Interviewer: What is the target?

Designer: A PRD domain-containing protein from Bacillaceae, possibly just one domain of it. The site is mostly helical, with some loops, and mixes hydrophobic and polar side chains. Structures and binding outcomes here are all computed, and none is backed by experiment.

Interviewer: The target sequence is: MELQELENRLNILLEQEVIDEHAYAVTIDAYKEVINLLNIERLEQGEMLFTHLPMALTRIGNGEEVEGPDSGMMQEVKNSSNYPKAKSLLGFVERNWVKSLPQEEKDFLKLHFTNVLNINEGVK

The starting binder is: SRRSFERMLKYLRKQENDAERYVRVIVEALVKNGDPEEAEKLADKFREEFKSFMKYMFKILEKEEENQ

Backbone model:
Amino acid sequence: MELQELENRLNILLEQEVIDEHAYAVTIDAYKEVINLLNIERLEQGEMLFTHLPMALTRIGNGEEVEGPDSGMMQEVKNSSNYPKAKSLLGFVERNWVKSLPQEEKDFLKLHFTNVLNINEGVK
Amino acid sequence: SRRSFERMLKYLRKQENDAERYVRVIVEALVKNGDPEEAEKLADKFREEFKSFMKYMFKILEKEEENQ
């Protein structure tokens, strides 16, 4: 996935009122942050992550709740060498979103970020 | 365990259904705008990436059980 591909997808979702401008902006900025951390221009596994992120932000904005990963799953996520970077990316999303993120959504974002970072490790 | 596996499947099915709605909006718009090849490419790529995400989730479950 490249930035222009993501922009095209998010523009459609915005025009169809599936996401709002804030979810759009945070998603774009998160993509740029990931690309910058990895020092790459094309992101593998980007379609899943960058569909999940605006969907999760919209859920939070609507007050919808989800069940989070269990503690055993999160322990395995924390064992990844990329977990510190995943936490940094979550912190970026939190600073750019005006509402508090529920722990369940934070845990899933960490899981998604860790997966993408693992896949793109050594691509460059 | 079977209970952890079944809960994972339920979660993955919910994630697939929710994300499919978003992907369908994009696919339908691409077709309407005269780009059915890009629509098919996106649909195929999302399906491939969701399968990869499922494998990752089950690998996490396997490692959790190995550490018990």

How do they meet?

Designer: The binder's first helix covers target I12, L13, V18 and M55, while its second lies across target M48, M73 and L111. Each candidate adds mutations to the template, the best binder so far.

Interviewer: What happens with Y22W, Y56F and E64N?

Designer: Predicted binding is improved, and this becomes the template. In the first helix, W22 keeps the tyrosine's hydrophobic contacts and adds target P54 and T58. In the second, F56 gives up a hydrogen bond to the backbone of target L111 but gains contact with T114. N64 removes a negative charge near target D70. Any of the three could be responsible.

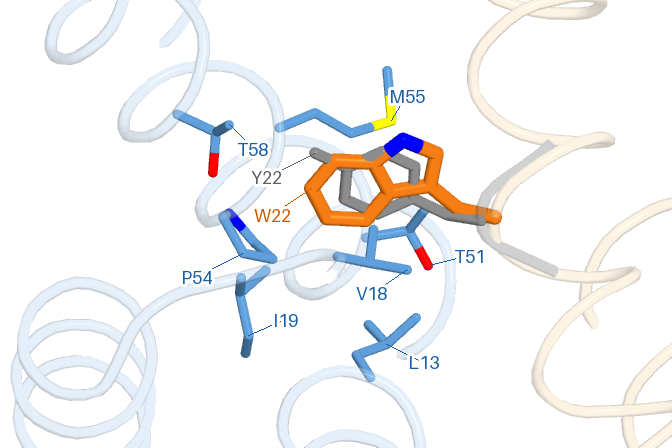
Y22W beside target L13, V18, P54, M55 and T58, with the old side chain gray, the new one orange and target residues blue. The close-ups each come from a single predicted structure, whose polar contacts are dashed; the text counts only contacts that most of the models share.

Interviewer: How does A19M fare?

Designer: It leaves predicted binding unchanged, so alanine stays. Methionine reaches beyond target M55 to M48, T51 and H52, but the binder's F46 loses target M48, which may cancel any benefit.

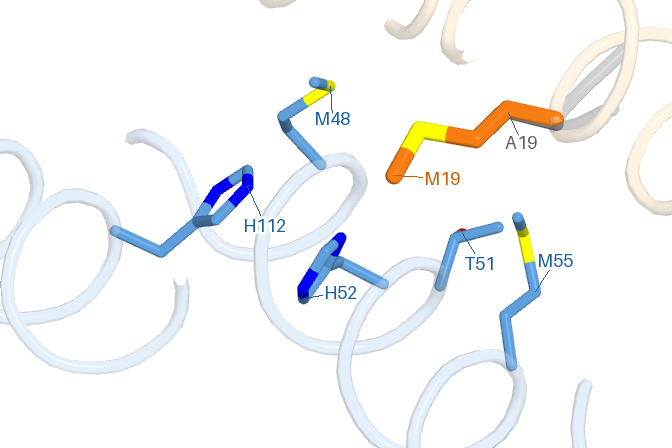
A19M with target M48, T51, H52 and M55.

Interviewer: And E49L with F53W, in the second helix?

Designer: That candidate is far inferior by the score. E49 hydrogen-bonds to the target backbone at G46, E47 and M48, which a leucine side chain cannot do. W53 stays against target H112 and N115, trading M48 for L111. The lost hydrogen bonds are a plausible cause, though the larger ring may contribute.

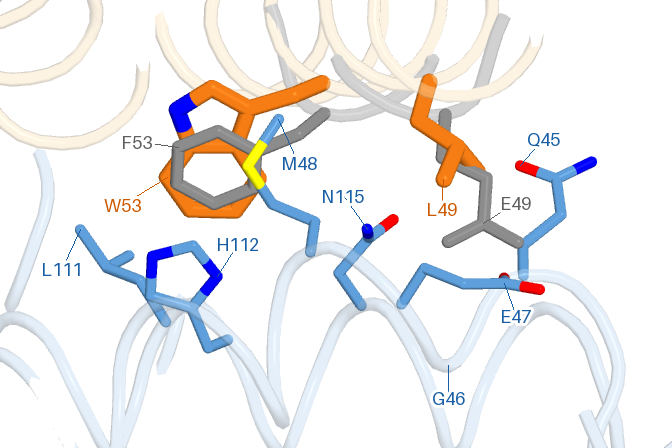
E49L and F53W with target G46, E47, M48, L111 and H112.

Interviewer: What about I26G, L42K and N64L?

Designer: Predicted binding is greatly reduced. I26 rests against target R9, I12 and L13, whereas glycine hardly reaches I12 and tends to weaken helices. K42 puts a positive charge beside target R9, where leucine made a nonpolar contact. L64 adds target M73, but any benefit is hidden in the combination.

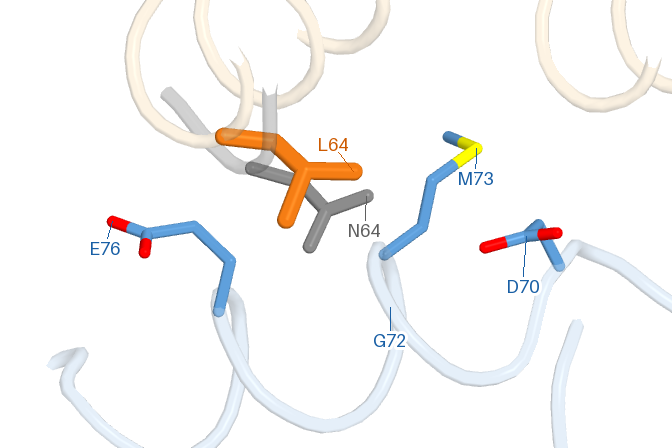
N64L with target D70, G72, M73 and E76.

Interviewer: What do Y11N and S52N do?

Designer: They improve predicted binding, and both enter the template. N11 keeps the tyrosine's contact with target F108 and adds hydrogen bonds to the backbone of E67 and G68. N52 hydrogen-bonds to target Q45, which serine only grazed. Both amides find partners in target loops, a likely advantage, though their shares can't be separated.

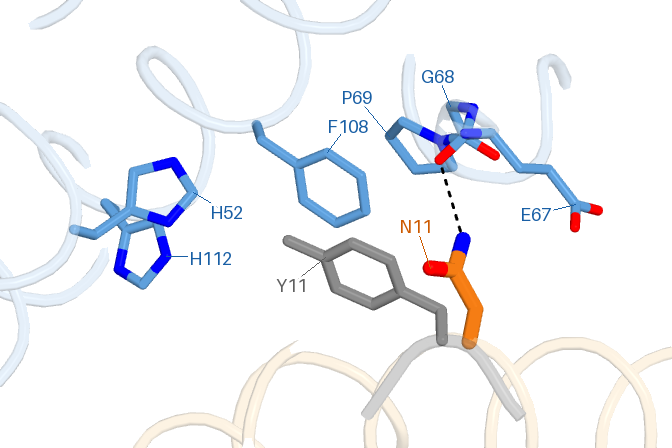
Y11N with target E67, G68, P69 and F108.

Interviewer: Take W22D, F53V and M57L.

Designer: Predicted binding is sharply reduced. D22 gains a salt bridge to target R59 and a hydrogen bond to H52, but abandons L13, V18 and I19. V53 retains only target H112, L57 loses target M73, and the binder shifts. The polar gains apparently cannot replace so much hydrophobic contact.

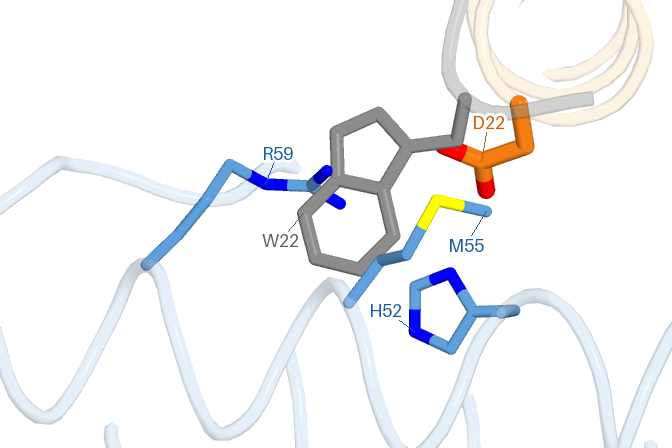
W22D with target H52, M55 and R59, the old binder laid onto the new pose.

Interviewer: How about L30F with I60L?

Designer: By the score, it is much inferior. F30 adds target R9 to the existing I12 contact, and L60 meets target M73, E76 and V77 just as isoleucine does. Elsewhere, W22 loses target L13, but the contacts don't clearly explain so large a drop.

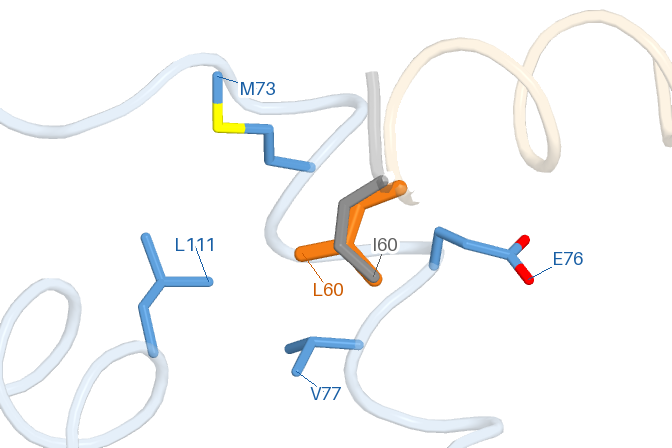
I60L with target M73, E76, V77 and L111.

Interviewer: And R21L?

Designer: Predicted binding is unchanged, and the template keeps arginine. Neither side chain makes steady contact with the target from this first-helix position, which probably explains the indifference.

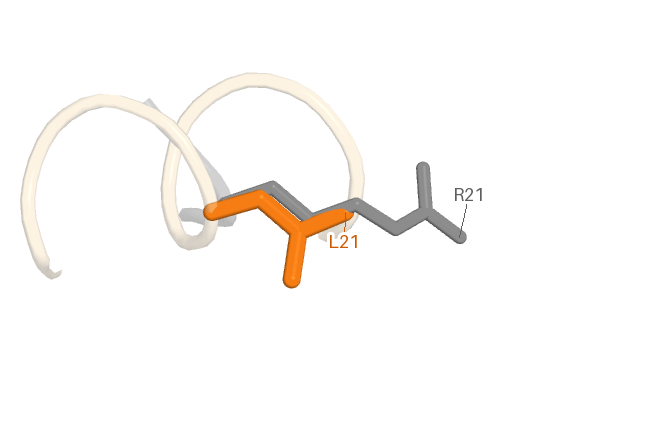
R21L, with no target residue close enough to be drawn.

Interviewer: What comes of V25A?

Designer: A large reduction in predicted binding. Valine sits against target L13 and Q16, while alanine merely brushes Q16. The neighboring I26 also loses target I12. As a lone mutation, this suggests that valine's small branched side chain fills an important space.

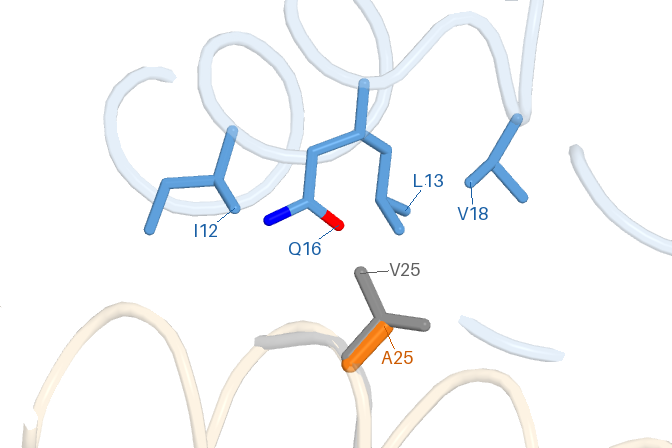
V25A with target I12, L13, Q16 and V18.

Interviewer: What about L42I and N52L?

Designer: The pair is inferior by the score. I42 keeps target R9 but loses E47, and L52 touches target Q45 without the hydrogen bond. The binder's E38 also loses its salt bridge to target R9. Either mutation could account for the decline.

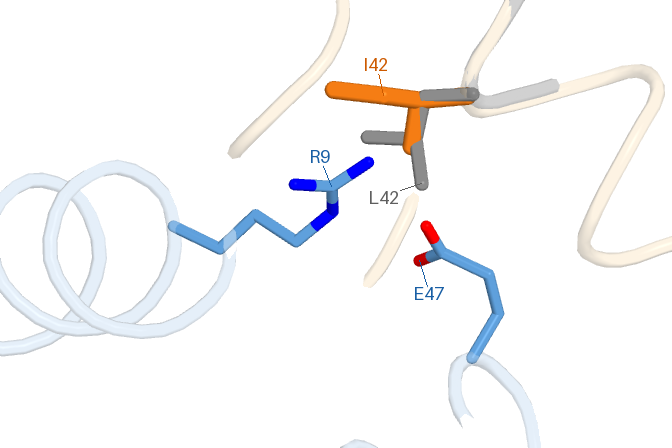
L42I with target R9 and E47.

Interviewer: And W22D by itself?

Designer: Predicted binding is reduced. Aspartate again pairs with target R59 and leaves the hydrophobic patch around L13 and V18, and the binder again shifts. This position seems to need a nonpolar surface. The drop is smaller than with F53V and M57L included, so one or both of those probably add a cost.

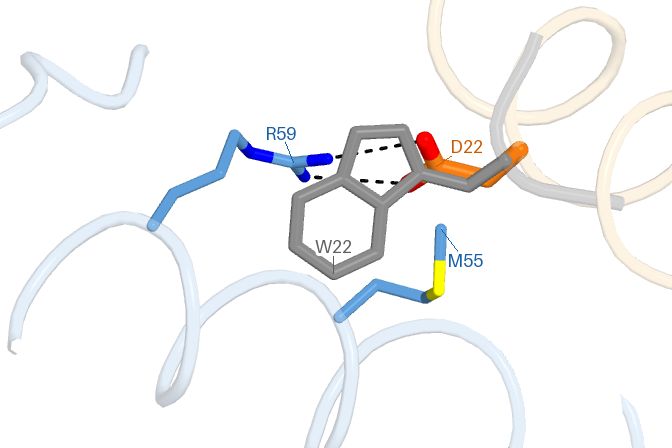
W22D with target M55 and R59, the old binder laid onto the new pose.

Interviewer: How does the candidate with N11V, L30F and N52S do?

Designer: It is far inferior by the score. V11 touches target E67 and F108 but loses the hydrogen bonds to the loop, and S52 loses the one to target Q45. F30 again adds target R9, while W22 again loses target L13. That recurrence casts suspicion on L30F without isolating it.

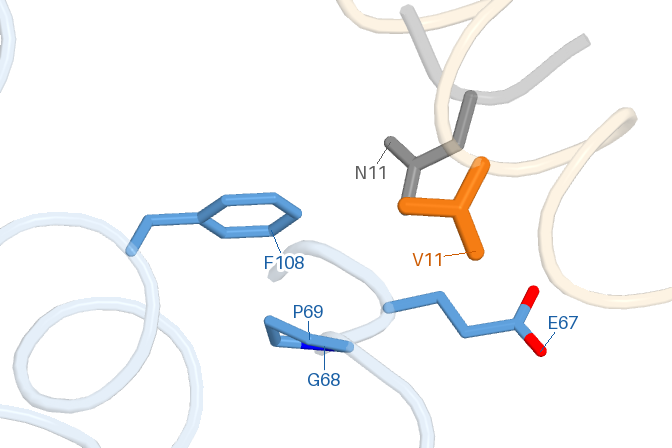
N11V with target E67, G68, P69 and F108.

Interviewer: What of N11Q, V23I and E38H?

Designer: Predicted binding is essentially unchanged, so none is kept. Q11 preserves the hydrogen bond to target E67's backbone, loses that to G68, and reaches V66. I23 makes fuller contact with target T51. H38 gives up the salt bridge to target R9 but also escapes a like charge at E5. Gains and losses may balance.

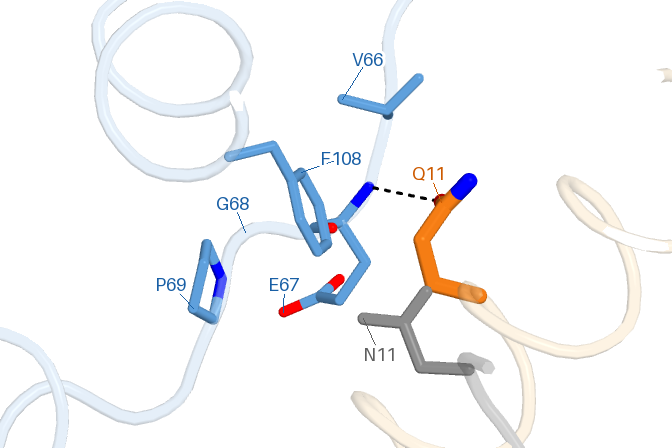
N11Q with target V66, E67, G68 and F108.

Interviewer: And I26R, L42M and K45A?

Designer: Predicted binding is so much reduced that the binder can't be placed with confidence. In the template, I26 and L42 both lie against target R9, and K45 against target E47. An arginine beside R9 and the hydrophobic I12 and L13 looks unfavorable, but there are no reliable new contacts to confirm it.

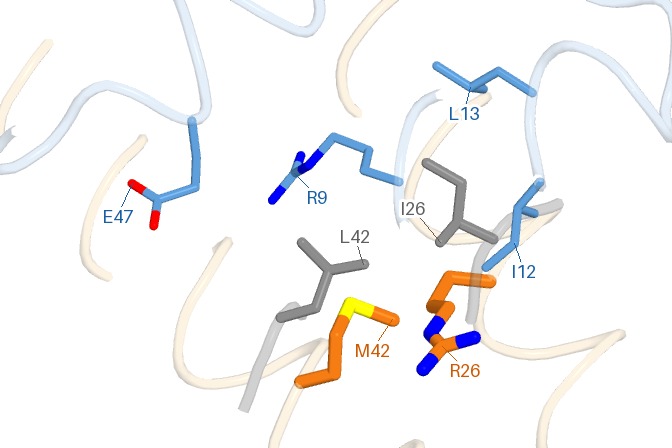
I26R and L42M with target R9, I12, L13 and E47.

Interviewer: What does K45E do?

Designer: It leaves predicted binding about the same, and lysine stays. Glutamate still leans on target E47 despite their like charges, although the binder's E49 loses some hydrogen bonding. Charge seems to matter little at position 45.

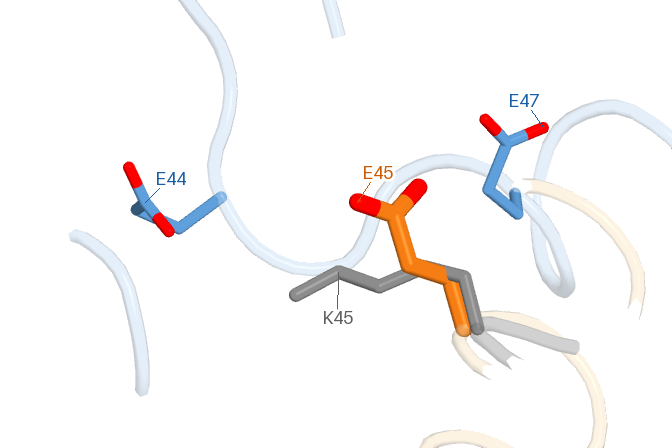
K45E with target E44 and E47.

Interviewer: And F53M?

Designer: Predicted binding is greatly reduced. Methionine keeps target N115 and picks up M48, but leaves L111 and H112. A flexible chain apparently can't stand in for the flat ring. Tryptophan and valine also appeared in much inferior candidates, but only here is position 53 changed alone.

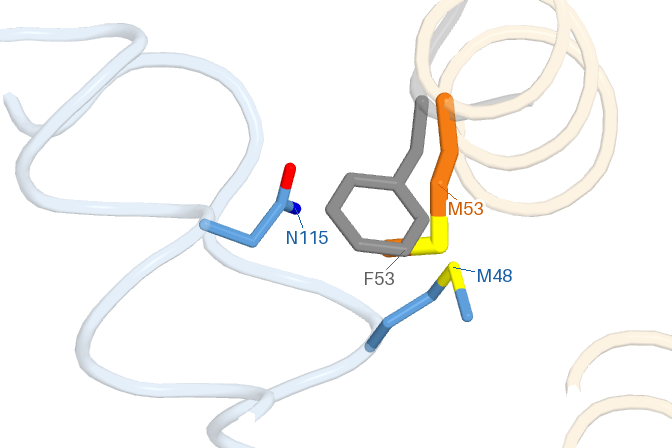
F53M with target M48 and N115, the old binder laid onto the new pose.

Interviewer: What happens with W22L?

Designer: It is superior by the score and becomes the template. Leucine holds target L13, V18 and M55 and gains T51, while releasing I19, P54 and T58. Farther along the helix, R7 gains contacts with target E67, G68 and D70. Perhaps a compact hydrophobic side chain lets the helix settle better. Together with the aspartate result, this suggests that nonpolar fit matters more than bulk.

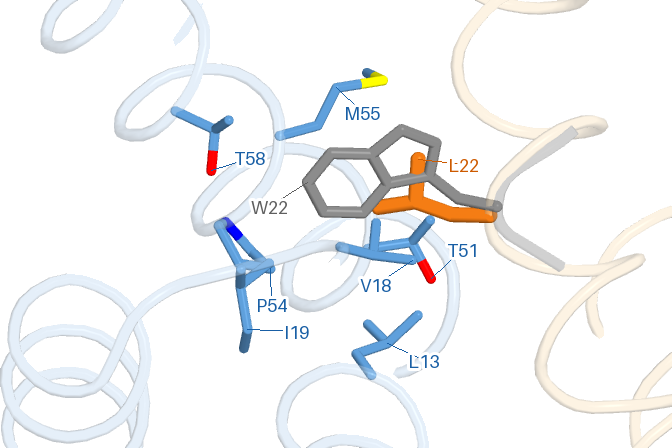
W22L with target L13, V18, T51, P54 and M55.

Interviewer: And R21L on this template?

Designer: Predicted binding is again unchanged, so arginine remains. The position still has no lasting contact with the target.

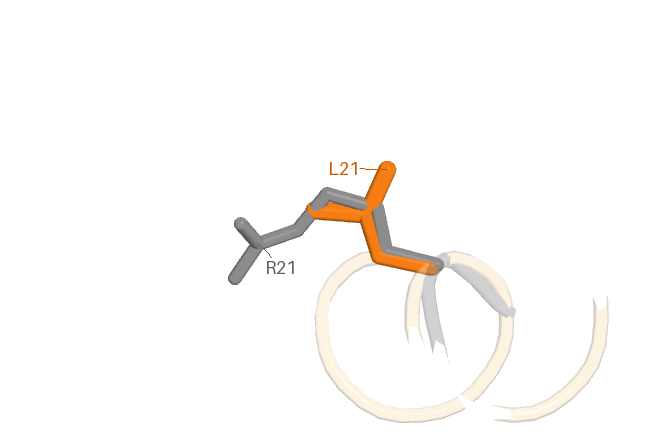
R21L, with no target residue near enough to show.

Interviewer: What about A19P with F50L?

Designer: That candidate is far inferior by the score. Alanine only skims target T51 and M55, whereas proline moves against M48, which L50 touches just as phenylalanine does. The binder shifts, and its R7 and K10 lose contacts with the target loop around E67. Proline may distort the first helix, though F50L could contribute.

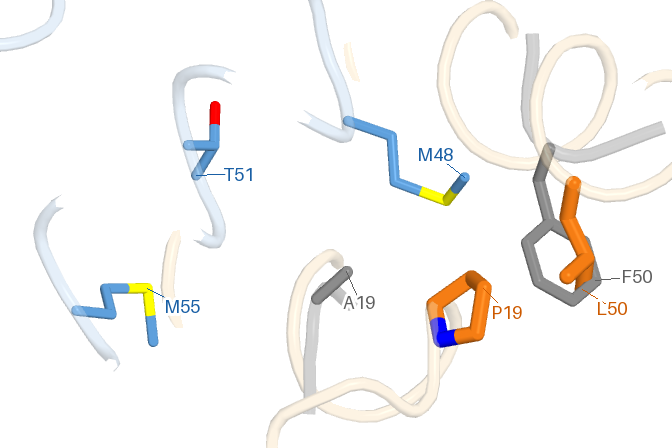
A19P and F50L with target M48, T51 and M55.

Interviewer: Which design is best overall?

Designer: The current template, carrying Y11N, Y22L, S52N, Y56F and E64N. Its modelled interface is confident, and its predicted binding is greatly improved over the start.

Its sequence is: SRRSFERMLKNLRKQENDAERLVRVIVEALVKNGDPEEAEKLADKFREEFKNFMKFMFKILEKNEENQ

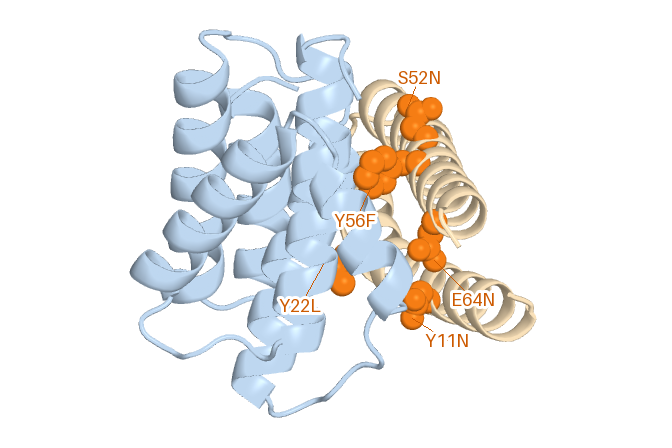
The final complex, with the target pale blue, the binder pale orange and side chains that differ from the start as orange spheres.

Interviewer: So what does this target want from a binder?

Designer: The predictions favor a closely fitted hydrophobic center. In the first helix, that means L22, V25 and I26 over the target patch around I12, L13 and V18. In the second, it means phenylalanine at 53 against target L111 and H112, with F56, M57 and I60 extending the contact toward target M73. Single mutations support positions 22, 25 and 53, while the rest rely on combinations and contacts.

Around that center, they favor hydrogen-bonding side chains: an amide at 11 for the target backbone near E67, E49 for the backbone from G46 to M48, and N52 for target Q45. The best design also has a neutral residue at 64, near target D70. Positions 21 and 45 tolerate the changes tried.

The predictions argue against aspartate at 22, shrinking V25 and replacing F53. Less certainly, they discourage losing I26, placing positive charge beside target R9, enlarging L30 and putting proline in the first helix.